# Mutating a nanobody against a Methanothermobacter protein

The starting design is a 115-residue nanobody, modelled with all three of its binding loops (CDRs) against a conserved protein from Methanothermobacter. Every structure and binding change here is computed, not measured.

Target: MKIIDLTHKIEDSMPVFPGDPPVKLRIESSDADYITSSLSLGMHTGTHIDAPLHAHCSALTVDGIGLEELTGEGFLVSGGEILNGGDIAVIRTGWSSRWGSEGYFRDYPGIKRRLAEELVEHEVLGVCVDGPSVDRPGETDIHKLLLKNGIWIVENITNTDLLPPKFRLFVVPLSVRAEASPARVFAVTGSGSGSSKDRSSFQR

Starting nanobody: EVQLVESGGGLVQTGDSLRLSCAASGSTSFFPRMAWFRQAPGKQRELVARVGGLGFTKYADFAKVRFTISRDTAKQTVYLQMSSLRPEDTAVYYCAVILGSTYYWGQGTQVTVSS

Computed backbone of the complex, before any changes:
């Protein structure tokens, strides 16, 4: 079993989308026994999930997304085509290598409309992308297409170069009544099915 | 292993209503994507309705007005409420569950609509 963390760290003054609230992480007290801190951030900071409310597709907020919707068989999409299906698509554009650069939030590629339409036809539960948006800068059509078809969106993942073609994916957001939430996102891979013939997996 | 238990079919008259049920179970799985299909004699199996992620529903054109799909997440059960039934709705109705890219099918339940 191998765990791959796909999440950007939350840090004071980390990169945010232009116009979004800055991240402020502050130690509020520190004494001999305890340290306590506070965190202020925009809901679309770092690795985060968008709920349908974000694009006005419904009133559904992050806390209303069932946990069963936030885990499943993940499959890697690279090169713009779906070669295998699954529950949750992880789209590797390569843009995560630009994290921290001035251009990260400016020139990102988004995903192509044809790919988004295929994901809808495949009825995936969710889509994760390794850039700041599924849309190109200034565009909203892909967000609306996915969210109005019941497909949640995770943005700003990283380490997708470590992923095999298939894995178990977990998206763990705050249970918050909001349009979006930071989330811990990770993949579990390995030979669990090959090490025990008595263990069941879902039926093929 | 996925097991699907369908119920609610039967013989009804034109204009009647009928509610189909399908309970899904497995070892550790949940079933966010569930659907109803139907197959009339000599015809291909066709989608009636599905409920997907986040409760999103999709209907075939013939079903949009007269049929309602719903899900009880706690029971992992999908329902098809059929209203204003017509003789052309006569078919075997199949429950389906989609996990990953694989469809799992129930045995089907017969719905017969007489004039």
């Amino acid at each position: 079993m191998k765990i791959i963390d796909l999440t950007h760290k939350i840090e004071d003054s980390m990169p945010v989308f232009p116009g979004d609230p800055p991240v402020k992480l502050r130690i509020e007290s520190s004494d001999a026994d305890y340290i306590t801190s506070s965190l202020s951030l925009g809901m679309h900071t770092g690795t985060h999930i968008d709920a349908p409310l974000h694009a006005h597709c419904s009133a559904l907020t992050v806390d209303g997304i069932g946990l069963e919707e936030l885990t499943g068989e993940g499959f890697l999409v690279s090169g713009g085509e779906i070669l295998n299906g699954g529950d949750i698509a992880v789209i590797r554009t390569g843009w995560s290598s630009r994290w921290g650069s001035e251009g990260y939030f400016r020139d990102y590629p988004g995903i192509k409309r044809r790919l988004a339409e295929e994901l809808v036809e495949h009825e995936v539960l969710g889509v994760c992308v390794d850039g700041p948006s599924v849309d190109r800068p200034g565009e909203t059509d892909i967000h609306k297409l996915l969210l109005k078809n019941g497909i949640w969106i995770v943005e700003n993942i990283t380490n997708t170069d470590l992923l095999p073609p298939k894995f178990r994916l977990f998206v763990v957001p705050l249970s918050v009544r909001a349009e979006a939430s930071p989330a811990r996102v990770f993949a579990v891979t390995g030979s669990g099915s090959g090490s025990s013939k008595d263990r069941s997996s879902f039926q093929r | 292993e996925v097991q699907l238990v369908e119920s609610g079919g039967g013989l009804v008259q034109t204009g009647d209503s009928l509610r189909l049920s399908c309970a899904a179970s497995g070892s550790t799985s949940f079933f966010p994507r569930m659907a109803w299909f139907r197959q009339a004699p000599g015809k291909q199996r066709e989608l009636v309705a599905r409920v997907g992620g986040l409760g999103f529903t999709k209907y075939a054109d013939f079903a949009k007005v007269r049929f309602t799909i719903s899900r009880d997440t706690a029971k992992q059960t999908v329902y098809l409420q059929m209203s204003s039934l017509r003789p052309e709705d006569t078919a075997v109705y199949y429950c389906a569950v989609i996990l990953g890219s694989t469809y799992y099918w129930g045995q089907g339940t017969q719905v017969t609509v007489s004039s």

Numbering runs sequentially along each chain, without an antibody scheme, and all mutations are on the binder. In CDR1, F30 and P32 rest on target E68 and L125 respectively, while R33 forms a salt bridge with target D87. In CDR2, R50 pairs with target E123, L54 nestles in a largely hydrophobic patch, and F56 lies against target K148 and N149. CDR3 meets the target's G85–D87 loop through its own G100 and S101. This design is our first reference, the best so far, from which each variant is made and against which it is judged.

1. What is the expected effect of P32T with R33K? Both original residues touch target L125, and the arginine also engages target D87 and the E123 backbone. Result: Binding is expected to diminish sharply. The model cannot place the variant reliably. Losing proline's rigidity or arginine's broad charged tip could be responsible.

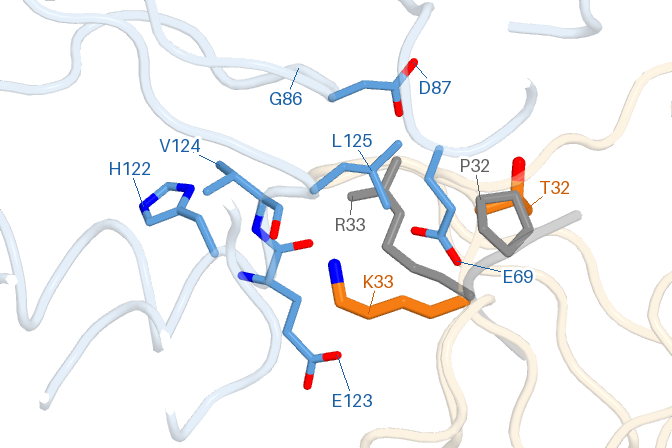
P32T and R33K overlaid on the earlier pose near target D87, E123 and L125, with old side chains gray, new ones orange and target residues blue. In every panel, a dashed line is a polar contact in that particular model; the text follows the consensus of the predictions, so the two can differ.

2. Which direction does binding move with P32E and Y104F? The proline leans on target L125, while the CDR3 tyrosine has no lasting contact. Result: Steeply downward, in the prediction. No dependable pose emerges. Glutamate may be unwelcome beside a leucine on an otherwise acidic surface, though Y104F could contribute.

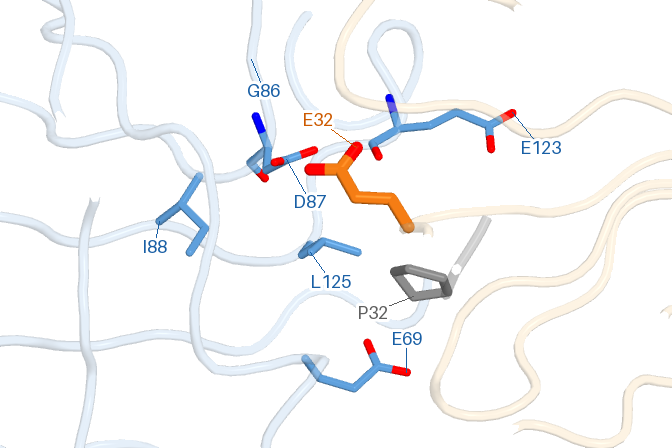
P32E overlaid on the earlier pose near target E69, D87 and L125.

3. Are L54M and G100S a neutral pair? The leucine sits among target P52, L60, I65, E69, G150 and W152, and the glycine's backbone hydrogen-bonds to target D87. Result: No, they are predicted to be beneficial, and this variant becomes the reference. In a shifted pose, M54 also reaches target I151, while S100 keeps the backbone bond and adds a hydrogen bond to target E73. A flexible hydrophobic chain, a new hydroxyl or both may explain the gain.

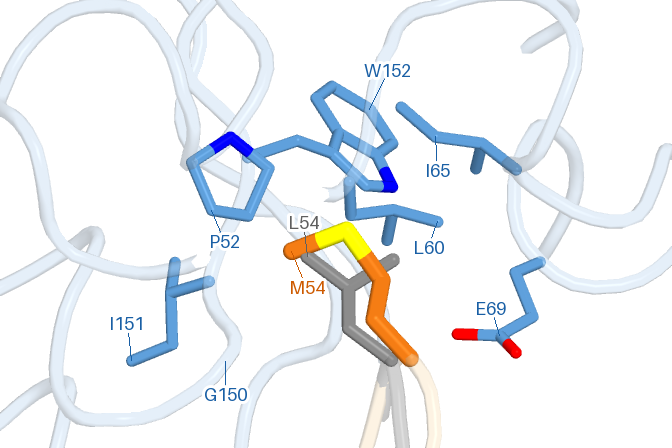
L54M among target P52, L60, I65, I151 and W152.

4. True or false: P32S with F56E strengthens binding? In the reference, the proline touches target L125 and the phenylalanine covers target P52, K148 and G150. Result: False; modelled binding gets much weaker. The pose is uncertain, but the pair plausibly loosens CDR1 while taking a broad packing surface from CDR2.

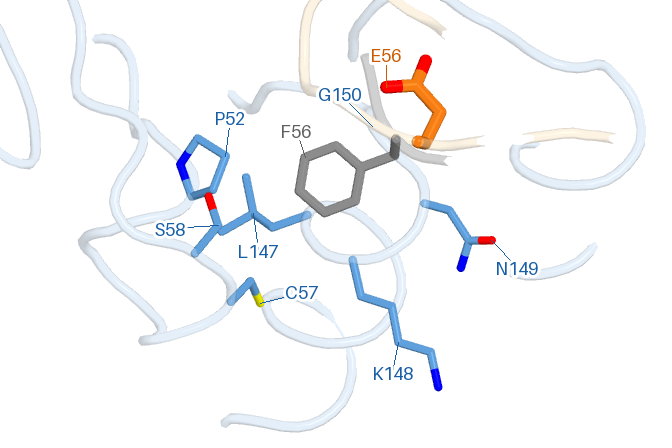
F56E beside target P52, K148 and G150.

5. Is binding impaired by F30S, S101D and Y103R? F30 rests on target E68 and E69, S101 hydrogen-bonds to the target G86 backbone, and Y103 grazes target E123. Result: Not at all; predicted binding is enhanced, and all three mutations join the reference. D101 forms a salt bridge with target K166, despite sitting near the like-charged target E73. S30 still touches target E68, and R103 only brushes target E123. The new bridge is an appealing explanation, but it is not tested alone.

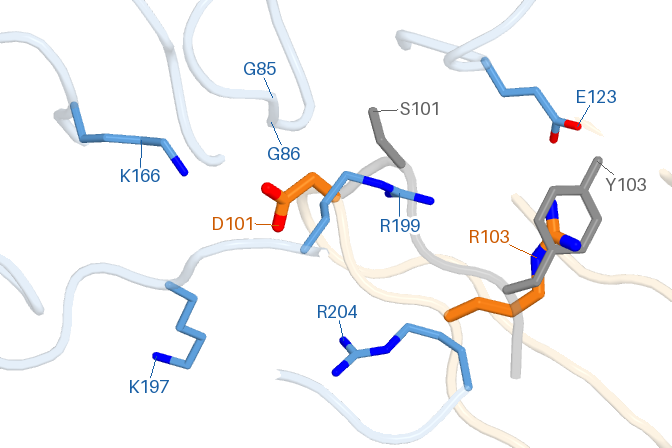
S101D and Y103R with target G85, E123 and K166.

6. Would P32E with R33M make this binder worse or better? The proline now touches target E69 and L125, and the arginine holds target D87 and E123. Result: Far worse, according to the model, which settles on no clear pose. Methionine cannot form a salt bridge, and glutamate probably adds repulsion from the nearby acids.

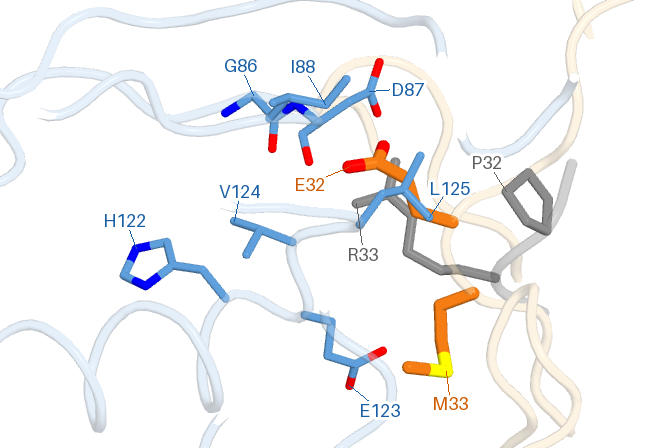
P32E and R33M overlaid on the earlier pose near target D87, E123 and L125.

7. What should we expect from G53N, F56L and I98L? G53 skims target E69, L125 and G150, F56 lies along target K148–G150, and I98 touches target E123. Result: A large expected loss of binding. Without a trustworthy pose, contacts cannot explain it. Crowding where glycine sat and loss of the aromatic ring are both candidates.

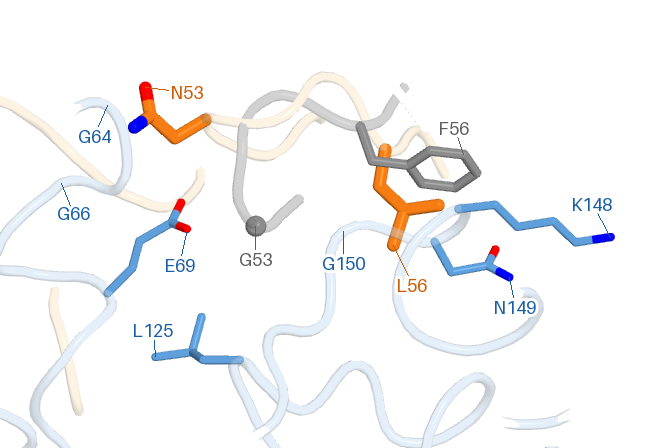
G53N and F56L near target E69, L125, K148 and G150.

8. Which way does binding go with R50Y and R103Y? R50 forms a salt bridge with target E123, which R103 only just reaches. Result: The prediction moves far downward. The variant has no reliable placement, but removing two positive charges near a glutamate probably costs attraction.

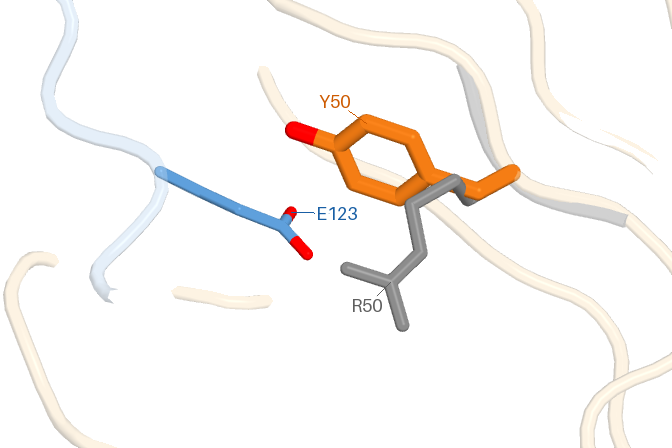
R50Y overlaid on the earlier pose beside target E123.

9. Is it neutral to restore two starting residues with M54L and D101S? The methionine occupies the hydrophobic patch, and the aspartate pairs with target K166. Result: No, it is computed to be detrimental. The pose shifts, L54 misses target I151, and S101 trades the salt bridge for a hydrogen bond to the target N84 backbone. Either loss could matter, in keeping with variants 3 and 5.

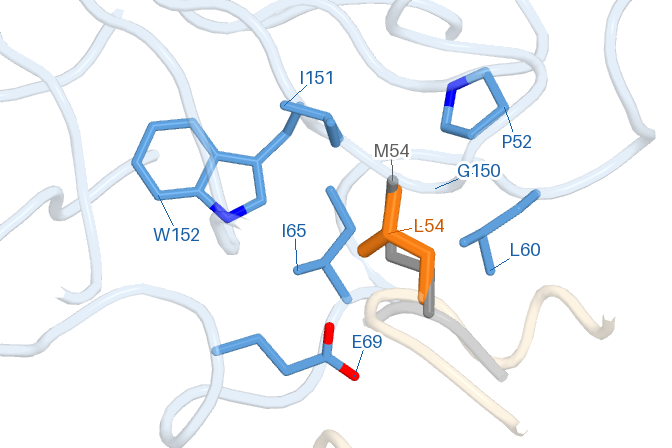
M54L among target L60, I65, I151 and W152.

10. True or false: S30N with S100N tightens binding? S30 touches target E68, while S100 hydrogen-bonds to target E73 and, through its backbone, target D87. Result: False; predicted binding weakens. In a shifted pose, N30 keeps its contact, but N100 merely rests on target E73, with both bonds gone. Asparagine may be too large to reproduce serine's geometry.

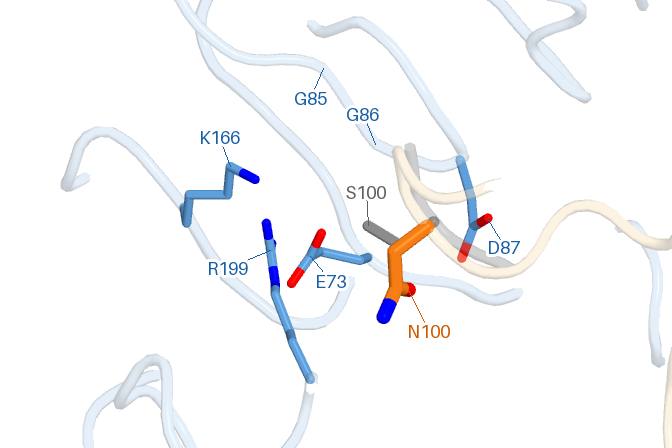
S100N near target E73, G86 and D87.

11. Do R33Y, R50K and F56R impair binding? The arginines pair with target D87 and E123 respectively, and the phenylalanine lies on target K148–G150. Result: Yes, modelled binding is impaired. The nanobody adopts a different pose, with Y33 bonding to the backbone of target L67 and E68, K50 pairing with target E68, and R56 meeting target E69, V124 and L125. These contacts apparently fail to make up for the original arrangement.

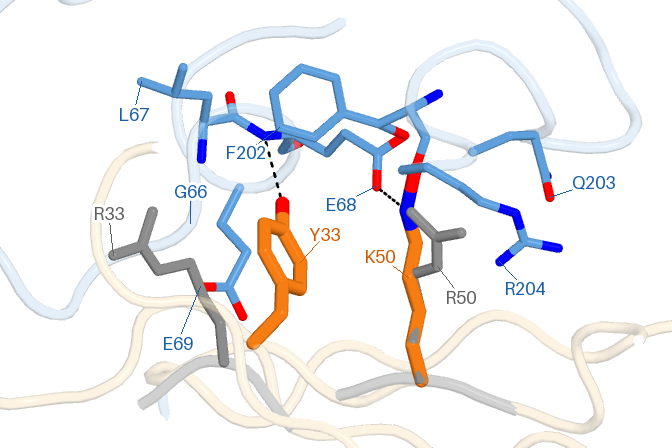
R33Y and R50K near target G66–E69, with the old binder overlaid on the new pose.

12. Would binding be better or worse with R33K and T102Q? The arginine bridges to target D87 and touches target E123 and L125, while the CDR3 threonine has no consistent partner. Result: Much worse, as predicted by the model. K33 keeps the other contacts but loses the salt bridge, and Q102 grazes target K197 and D198. Binder P32 and I98 also lose touch with target E69 and E123 respectively. Together with variant 1, this suggests that positive charge alone is not enough at position 33.

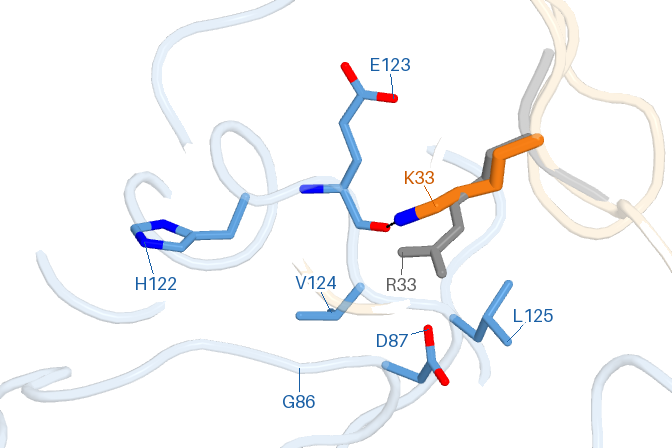
R33K beside target D87, E123 and L125.

13. What effect is expected from S100D with D101E? The serine hydrogen-bonds to target E73 and D87, and the aspartate pairs with target K166. Result: Binding is expected to fall greatly. No pose is convincing, but an extra carboxylate between two target acids is a likely source of repulsion.

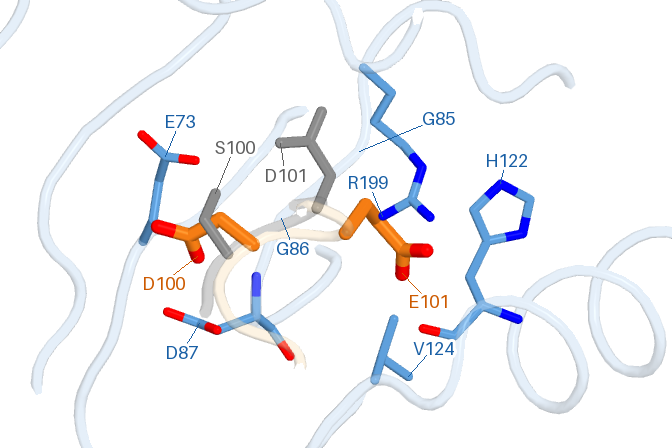
S100D and D101E overlaid on the earlier pose near target E73, G85 and D87.

14. Where does binding move with R50K and G52M? The arginine pairs with target E123, and the CDR2 glycine makes no regular contact. Result: Strongly upward in the prediction, making this the new reference. K50 keeps the salt bridge and M52 settles against target N149. As the pose shifts, F56 leaves target N149 and gains target S58. Added packing from methionine is a plausible cause, although lysine may help too.

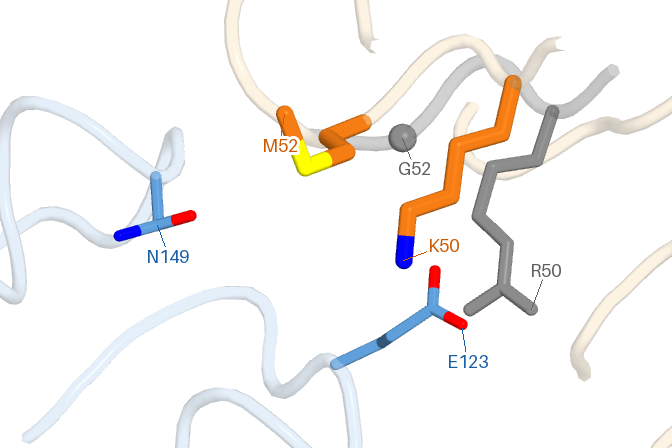
R50K and G52M with target E123 and N149.

15. Are S30D, S100G and R103K neutral together? S30 touches target E68, S100 bonds to target E73 and D87, and R103 now forms a salt bridge with target E123. Result: No, they are predicted to be detrimental. D30 puts negative charge beside target E68, G100 loses the bond to target E73, and K103 scarcely reaches target E123. Each could account for some of the decline.

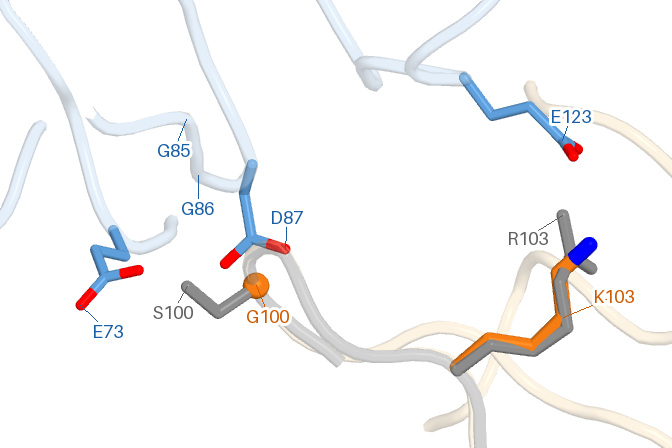
S100G and R103K with target E73, D87 and E123.

The best design overall is variant 14, which carries F30S, R50K, G52M, L54M, G100S, S101D and Y103R. Its interface is modelled with confidence, and it is predicted to bind far better than the starting design.

Final nanobody: EVQLVESGGGLVQTGDSLRLSCAASGSTSSFPRMAWFRQAPGKQRELVAKVMGMGFTKYADFAKVRFTISRDTAKQTVYLQMSSLRPEDTAVYYCAVILSDTRYWGQGTQVTVSS

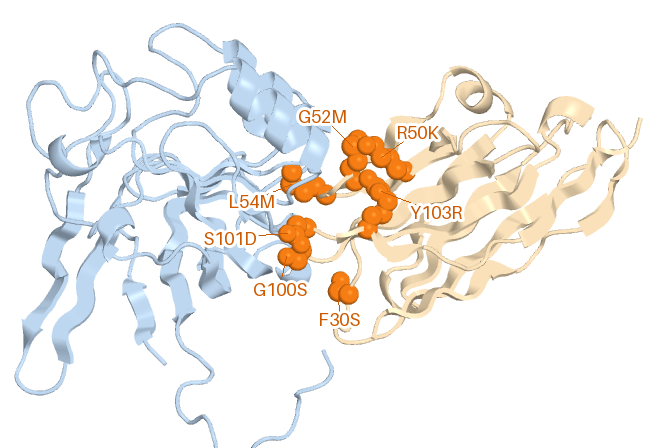
The final complex, with the target pale blue, the binder pale orange and side chains that differ from the start as orange spheres.

So what does this target want? Mutations always come in groups here, so individual roles are inferred. The predictions favor positive side chains facing the target's acids: arginine at binder position 33 for target D87, and lysine at 50 with arginine at 103 for target E123. They also favor hydrophobic bulk in CDR2, with M54 in the patch around target I65, I151 and W152, M52 against target N149, and an aromatic F56 across target P52 and K148. Short polar residues complete the binder's interface: serine at 30 beside target E68, serine at 100 for target E73, and aspartate at 101 for target K166.

The predictions disfavor every variant that replaces binder P32, R33 or F56, even with a similar residue such as lysine for arginine. They also argue against removing the positive charge at position 50 and against acids at 30, 32, 56 or 100. On this acid-rich surface, the one added negative charge they favor has a target lysine to pair with.